The target is the antibiotic biosynthesis monooxygenase from Pseudobythopirellula maris.

Target sequence: MIALNVFVTAKPGFRDRFIEAGRSLFEELAKQPTFIDARLHASADEPDLVVVYERWNETKESFIANILPNPCYQPYLKLLEESGVDRKIFWLTPQGEWDSQE

Starting nanobody, numbered sequentially along the chain: QVQLQESGGGLVQAGGSLRLSCAASGSVSVMFPSGWYRQAPGKQRELVAAIMSDGKTFYANSVKGRFTISRDNAANTVYLQMNSLKPEDTAVYYCNVIIEGKGSFFDLYWGQGTQVTVSS

Computed backbone of the complex, before any changes:
Amino acid sequence: MIALNVFVTAKPGFRDRFIEAGRSLFEELAKQPTFIDARLHASADEPDLVVVYERWNETKESFIANILPNPCYQPYLKLLEESGVDRKIFWLTPQGEWDSQE
Amino acid sequence: QVQLQESGGGLVQAGGSLRLSCAASGSVSVMFPSGWYRQAPGKQRELVAAIMSDGKTFYANSVKGRFTISRDNAANTVYLQMNSLKPEDTAVYYCNVIIEGKGSFFDLYWGQGTQVTVSS
Repeated sequence: MIALNVFVTAKPGFRDRFIEAGRSLFEELAKQPTFIDARLHASADEPDLVVVYERWNETKESFIANILPNPCYQPYLKLLEESGVDRKIFWLTPQGEWDSQE
Repeated sequence: QVQLQESGGGLVQAGGSLRLSCAASGSVSVMFPSGWYRQAPGKQRELVAAIMSDGKTFYANSVKGRFTISRDNAANTVYLQMNSLKPEDTAVYYCNVIIEGKGSFFDLYWGQGTQVTVSS
């Protein structure tokens, strides 16, 4: 299992387009057998920053081979090429998880 | 611009073999993660085989033991040797190279595809 934190700083005026493209992307990615979950965020502090936390039953290498080539990425990657000014991906190994208790 | 060119597709009898080639050009190098993907009529594109920069390979379960991915760095070419072909291997085969650019942007390069048809 791998987790990713993806940080995208958009050009001014592009943030909402990134969020909509991200919503559409994850609606399709959630159909993949190895998808676990994702959380899409607009930053409360940085007006152009969008952050995604996502988890997959993959490795970095198998994600690149199996997931990234899915055609559903194409609109998102094109928008990112046009309008992203900075992007950072942190490839993460989960170390703990806590949910609310009922 | 055309940066990946597939060849080697065609019509073959079940049990036969084909060798696909994908020649990369320009700034695209097969030393980056490269692979073969296929799309049959009415189905989504799926992984067939991939080779990573360090040489690690991935295969779809349906092709393990029958197909072999390899590359030739001097020719800047990735290959797919397909043995023991079955009618269900009939599809358009696409090659792909994935380059991680600055700022962790992935650039995906696709060929135009080559038809493989396996008759029973």

All structures and outcomes here are computed rather than measured, so read every effect on binding as a prediction.

Does the nanobody bind the target better with S104G and F105W?

Prediction: Yes, better. In CDR3, Ser104 rests against the target's Ile89, which Gly104 only grazes. Trp105 meets the same target residues as Phe105, Asp86 and Arg87. Glycine may free the backbone while tryptophan offers a broader surface, but their contributions cannot be separated. This variant becomes the parent, the design on which further changes are made.

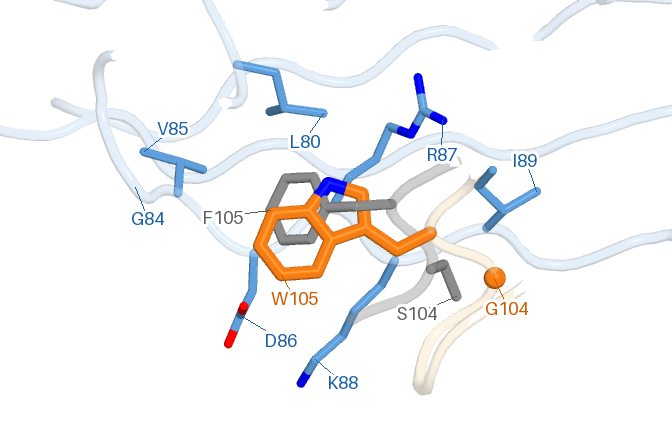
F105W and S104G near target Asp86, Arg87 and Ile89, with old side chains gray, new ones orange and target residues blue. Throughout, dashed lines are the polar contacts of just the one model drawn; the discussion ignores those that don't recur across predictions.

Is binding preserved, improved or reduced following P33M, M52F and K56S?

Prediction: Reduced. In CDR1, Pro33 skims the target's Ile64, whereas Met33 lies against Ala65. In CDR2, Phe52 keeps methionine's contact with target Glu61, and neither residue at 56 has a steady partner. The nanobody shifts, gaining contacts through Phe32 and Leu108, but its Phe58 leaves target Glu61, Ser62 and Ala65. That loss may outweigh the gains, and the parent stays.

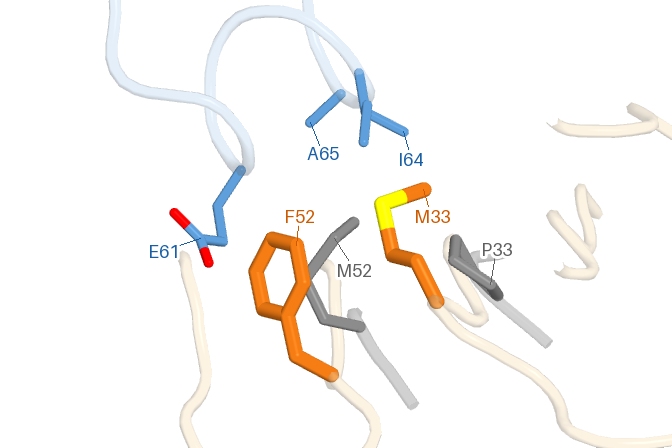
M52F and P33M beside target Glu61, Ile64 and Ala65.

Hypothetically, would M52F alone make this nanobody worse at binding or better?

Prediction: Worse. The flexible Met52 sits against the target's Glu61, and a rigid ring may be harder to accommodate among this parent's side chains. The variant has no reliably modeled pose, so that remains a guess. Met52 stays.

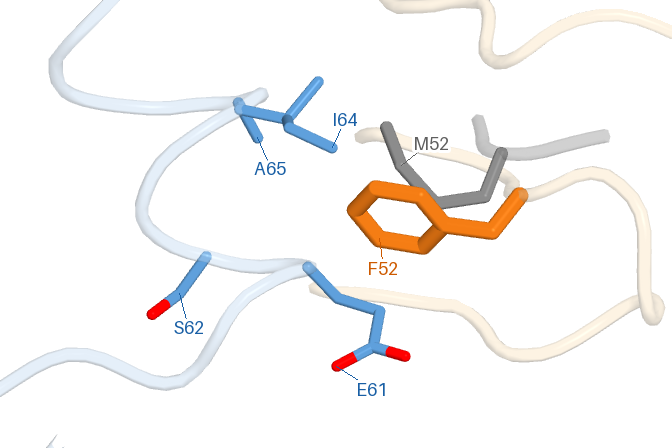
M52F with target Glu61, Ser62, Ile64 and Ala65.

True or false: F106P would cost the nanobody some of its binding.

Prediction: True, a great deal is lost. Phe106 in CDR3 covers a hydrophobic patch formed by the target's Ile64, Leu68, Ile89 and Trp91. Proline removes the aromatic ring and restricts the backbone, either of which could hurt in this parent. No dependable placement emerges to show which, and the change is dropped.

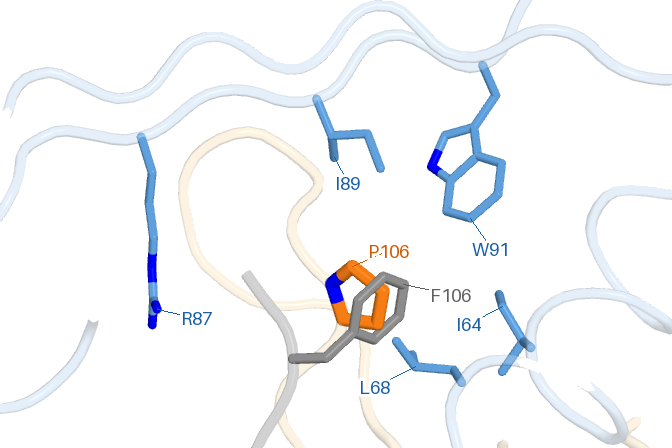
F106P among target Ile64, Leu68, Ile89 and Trp91.

Does the nanobody bind better with P33M, M52F and F58L?

Prediction: Yes, better. Met33 again meets target Ala65, and Phe52 meets Glu61. In CDR2, Leu58 retains only Ser62 from Phe58's target partners. The nanobody's Phe32 picks up target Ile64 and its Leu108 picks up Pro69, though other contacts go, including a salt bridge from its Glu100 to target Lys60.

Phe52 fares poorly in both variants that keep Phe58, so the smaller leucine may make room for it, although F58L is not tested alone. All three changes enter the parent.

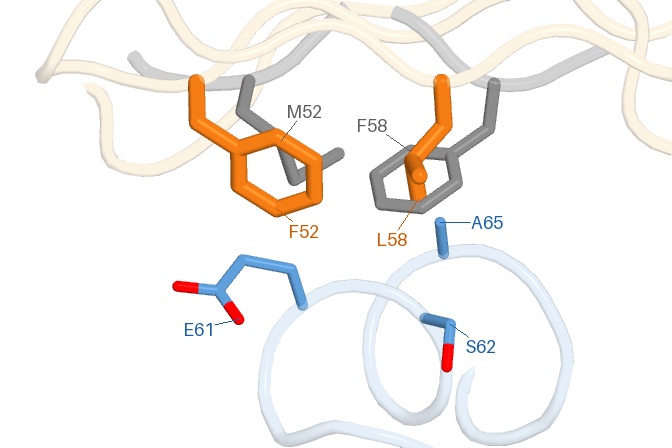
F58L and M52F facing target Glu61, Ser62 and Ala65.

Following I98L, G103E and W105E, is binding preserved, improved or reduced?

Prediction: Reduced. All three sit in CDR3. Leu98 keeps the contact with target Ile64, and Glu103 settles against target Lys88. Glu105 forms a salt bridge with the target's Arg87 but gives up tryptophan's contacts with Leu80 and Ile89. A charge pair may be poor compensation for that hydrophobic cover, and the parent is kept.

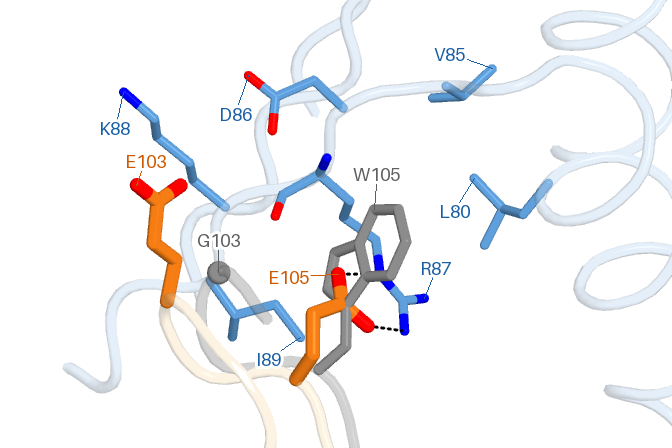
W105E and G103E near target Leu80, Arg87, Lys88 and Ile89.

Would G104L, W105V and L108M together make binding worse or better?

Prediction: Much worse. Leu104 only brushes the target's Ile89 and Trp91. Val105 loses target Leu80 and hardly reaches Arg87 and Ile89, while Met108 keeps leucine's partners, Leu68 and Pro69. The nanobody's Ile98 and Phe106 also let go of target Ile64 and Leu68, respectively. Shrinking residue 105 is a plausible cause, though not an isolated one. None of the changes is retained.

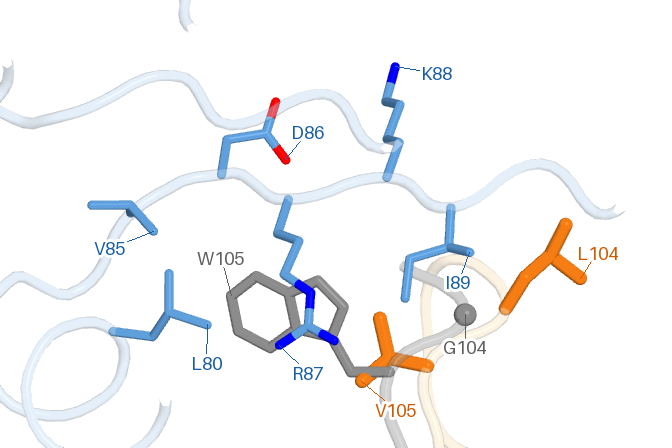
W105V and G104L alongside target Leu80, Arg87 and Ile89.

True or false: F106V would cost the nanobody some of its binding.

Prediction: True, binding is weakened. Phe106 touches the target's Ile64, Leu68 and Trp91, whereas valine manages only a glancing contact with Leu68. A new salt bridge between the nanobody's Asp107 and target Arg87 apparently cannot make up for the uncovered patch. The parent stands.

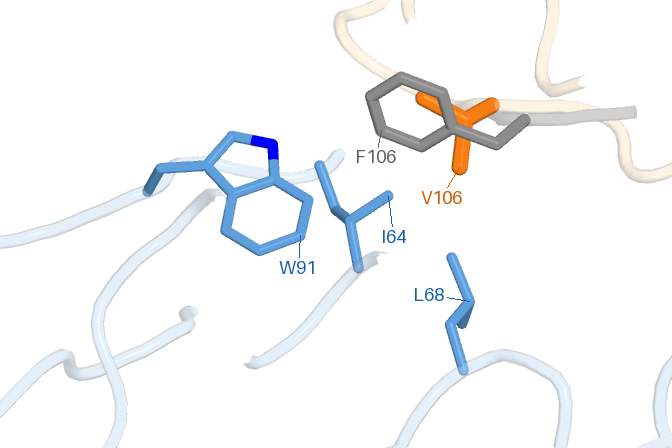
F106V with target Ile64, Leu68 and Trp91.

Does the nanobody bind better with S53D, F106P and L108E?

Prediction: No, far worse. Ser53 in CDR2 has no lasting target contact, but Phe106 and Leu108 together cover the target's Ile64, Leu68, Pro69 and Trp91. Removing the aromatic ring and placing a charge beside that greasy surface is probably costly. The modeled pose is too uncertain to check this, and the variant is set aside.

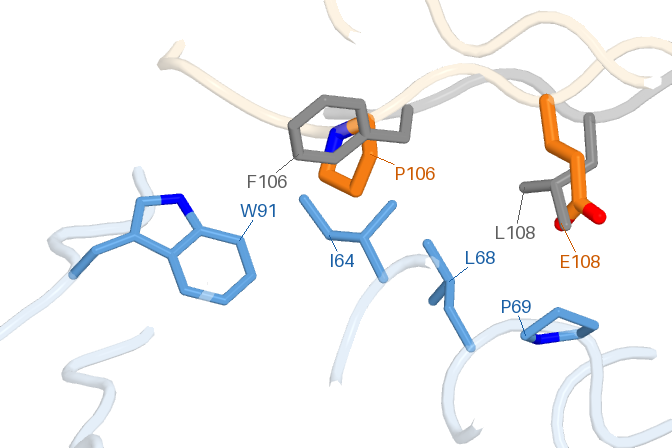
F106P and L108E near target Ile64, Leu68, Pro69 and Trp91.

Is binding preserved, improved or reduced following L108Y?

Prediction: Reduced. Tyr108 keeps leucine's contacts with the target's Leu68 and Pro69 and adds a hydrogen bond to the backbone of Ile64. However, the nanobody's Ile98 loses Ile64 and its Phe106 loses Leu68. The larger ring seems to gain its bond at its neighbors' expense, so Leu108 stays.

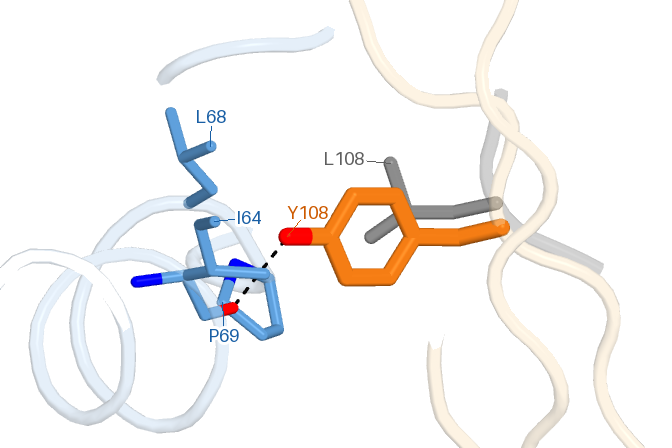
L108Y beside target Ile64, Leu68 and Pro69.

Hypothetically, would F106I and L108I make binding worse or better?

Prediction: Worse. Ile106 holds the target's Leu68 and Trp91 but loses Ile64, and Ile108 holds Leu68 but loses Pro69. The salt bridge from Asp107 to target Arg87 appears again without rescuing the variant. Both replacements are hydrophobic, which suggests that shape matters here too. Neither is kept.

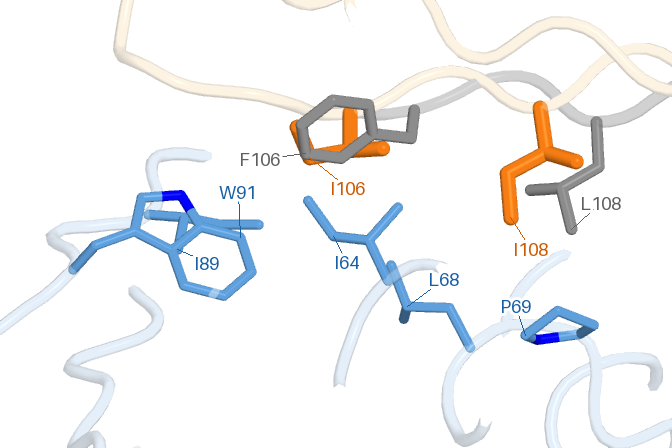
F106I and L108I among target Ile64, Leu68, Pro69 and Trp91.

True or false: L108V would cost the nanobody some of its binding.

Prediction: True, some is lost. Like isoleucine, valine touches the target's Leu68 but misses Pro69. Both branch right next to the backbone, while leucine branches one carbon farther out, which may help it span the pair. The parent keeps its leucine.

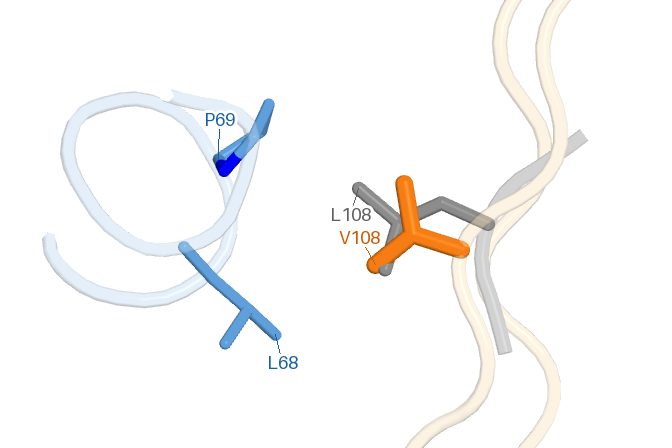
L108V next to target Leu68 and Pro69.

Does the nanobody bind better with I98V?

Prediction: Yes, better. At the base of CDR3, valine leans on the target's Ile64 just as isoleucine does, so the contacts do not explain the gain. Trimming one carbon might let the loop settle more comfortably. Val98 joins the parent.

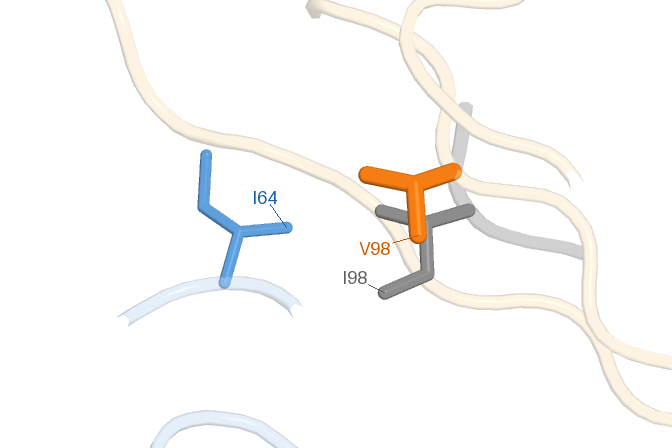
I98V against target Ile64.

Is binding preserved, improved or reduced following D54S, K56S and F106P?

Prediction: Improved. In CDR2, Asp54 holds a negative charge near the target's Glu61, which Lys56 scarcely reaches. The serines remove that repulsion, and both hydrogen-bond to Glu61. In CDR3, Phe106 touches target Lys60, Ile64 and Trp91 in this parent. Pro106 sits on Leu68 and Trp91, and the neighboring Trp105 gains target Tyr76.

All three changes are carried forward, even though F106P does badly in two earlier variants. Proline may fit differently in this parent, or the serines may outweigh its cost.

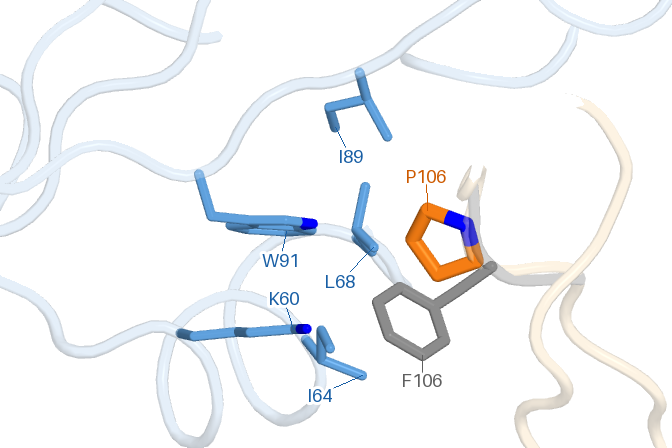
F106P with target Lys60, Ile64, Leu68 and Trp91.

Would F52L and S56R make this nanobody worse at binding or better?

Prediction: Worse. Leu52 still touches the target's Glu61, and Arg56 replaces serine's hydrogen bond to it with a salt bridge. But the nanobody's Ser54 loses its own bond to Glu61, and Trp105 trades target Tyr76 for Ile89. An aromatic ring with two small donors may fit around this glutamate better than a long, charged arm does. The parent is unchanged.

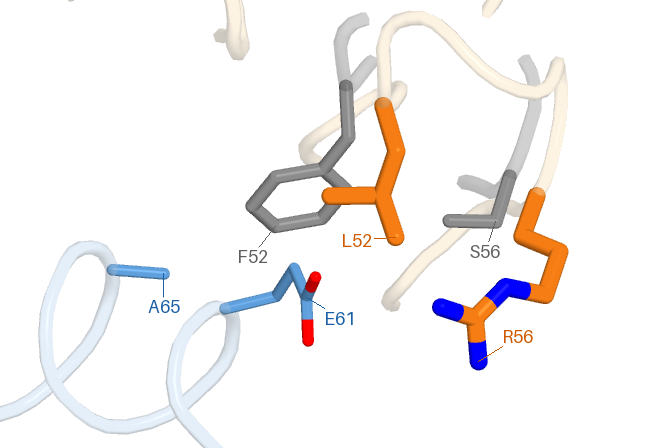
F52L and S56R near target Glu61 and Ala65.

True or false: F52H and W105I would cost the nanobody some of its binding.

Prediction: True, and the loss is large. His52 stays against the target's Glu61 and adds a hydrogen bond, but Ser54's bond disappears and Met33 moves from target Ala65 to Glu61. Trp105 spans the target's Val6, Tyr76, Leu80 and Arg87, while Ile105 reaches only Arg87 and Ile89. Every variant that replaces this tryptophan does worse, which suggests its broad ring matters, though each carries other changes too. Both changes are discarded.

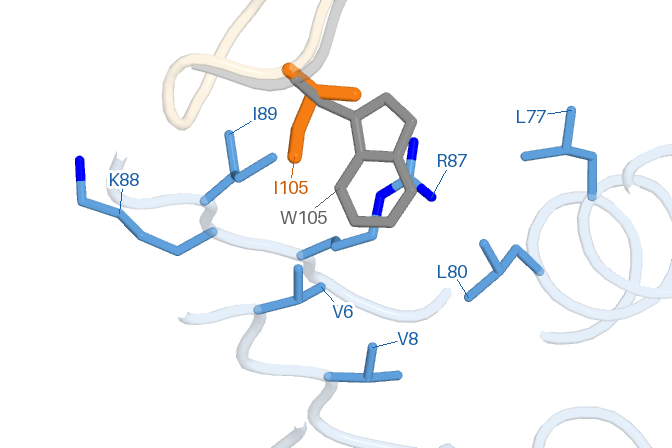
W105I among target Val6, Leu80, Arg87 and Ile89.

Does the nanobody bind better with S54Y and G103E?

Prediction: No, worse. Tyr54 retains the hydrogen bond to the target's Glu61. Glu103 keeps glycine's backbone hydrogen bond with target Ile89 and adds a salt bridge to Lys88. Other contacts form too, including a salt bridge from Glu100 to target Lys60, while Trp105 loses target Tyr76. With so much gained, the contacts do not readily explain the decline. The parent stays.

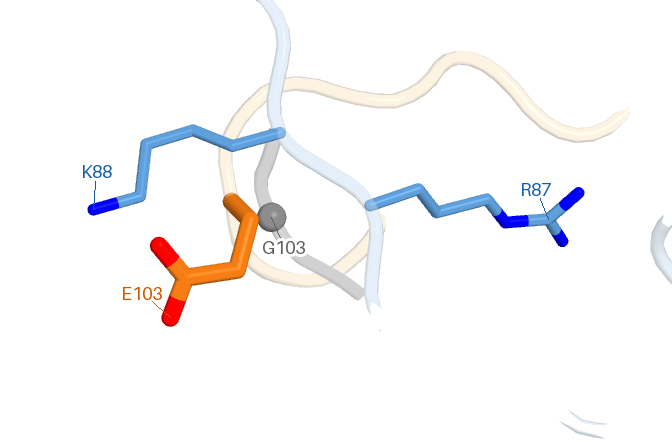
G103E beside target Arg87 and Lys88.

Is binding preserved, improved or reduced following F32W?

Prediction: Preserved, at about the parent's level. Phe32 in CDR1 rests on the target's Ile64, and tryptophan extends that contact to Lys60 and Trp91. The wider footprint brings no clear benefit, perhaps because the smaller ring already supplies the useful contact. Phe32 is kept.

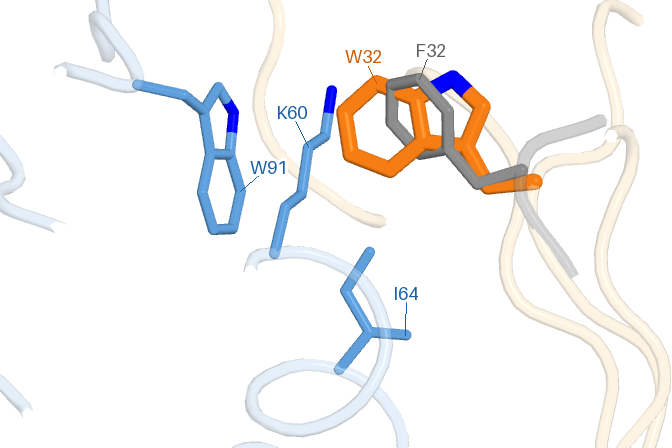
F32W with target Lys60, Ile64 and Trp91.

The best design overall carries P33M, M52F, D54S, K56S, F58L, I98V, S104G, F105W and F106P. It is predicted to bind far better than the starting nanobody, and its interface is modeled with confidence.

Final sequence: QVQLQESGGGLVQAGGSLRLSCAASGSVSVMFMSGWYRQAPGKQRELVAAIFSSGSTLYANSVKGRFTISRDNAANTVYLQMNSLKPEDTAVYYCNVVIEGKGGWPDLYWGQGTQVTVSS

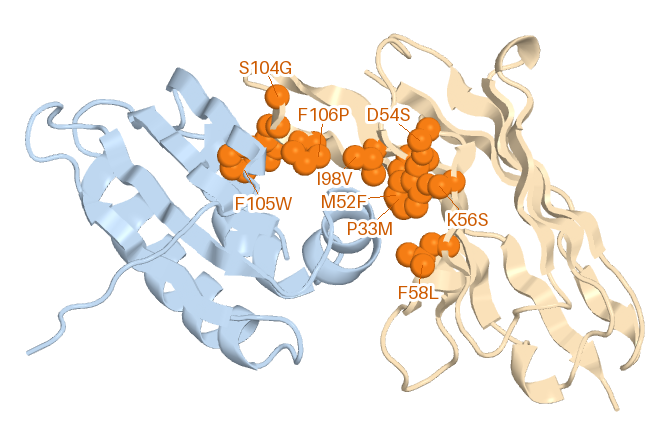
The whole final complex, with the target pale blue, the nanobody pale orange and side chains that differ from the start as orange spheres.

So what does this target want from a binder? The predictions favor well-fitted hydrophobic side chains along its Ile64, Ala65, Leu68 and Pro69. On the nanobody, that means an aromatic ring at 32, methionine at 33, a compact valine at 98 and leucine at 108. Framework residues Tyr37 and Trp110 both rest on target Pro69, and Tyr37 also hydrogen-bonds to the backbone of Ala65. Around the target's Glu61, the favored arrangement is small, neutral hydrogen-bond donors at 54 and 56, with Phe52 accompanied by Leu58.

In CDR3, the predictions favor tryptophan at 105, reaching the target's Val6, Tyr76, Leu80 and Arg87, preceded by glycines at 103 and 104. The loop also fastens to the target's strand: Lys102 bonds to the backbone of Val85, Gly103 pairs with the backbone of Ile89, and Asp107 forms a salt bridge with Arg87. Position 106 needs to cover the hydrophobic patch by target Trp91. Phenylalanine does so, while proline succeeds only in the later parent, together with the two serines.

The predictions argue against smaller or charged residues at 105, valine at 106, and bulky, charged or beta-branched residues at 108, although several of these are seen only in combination. They also discourage trading a good fit for a salt bridge, since several variants gain one and are still predicted to bind worse.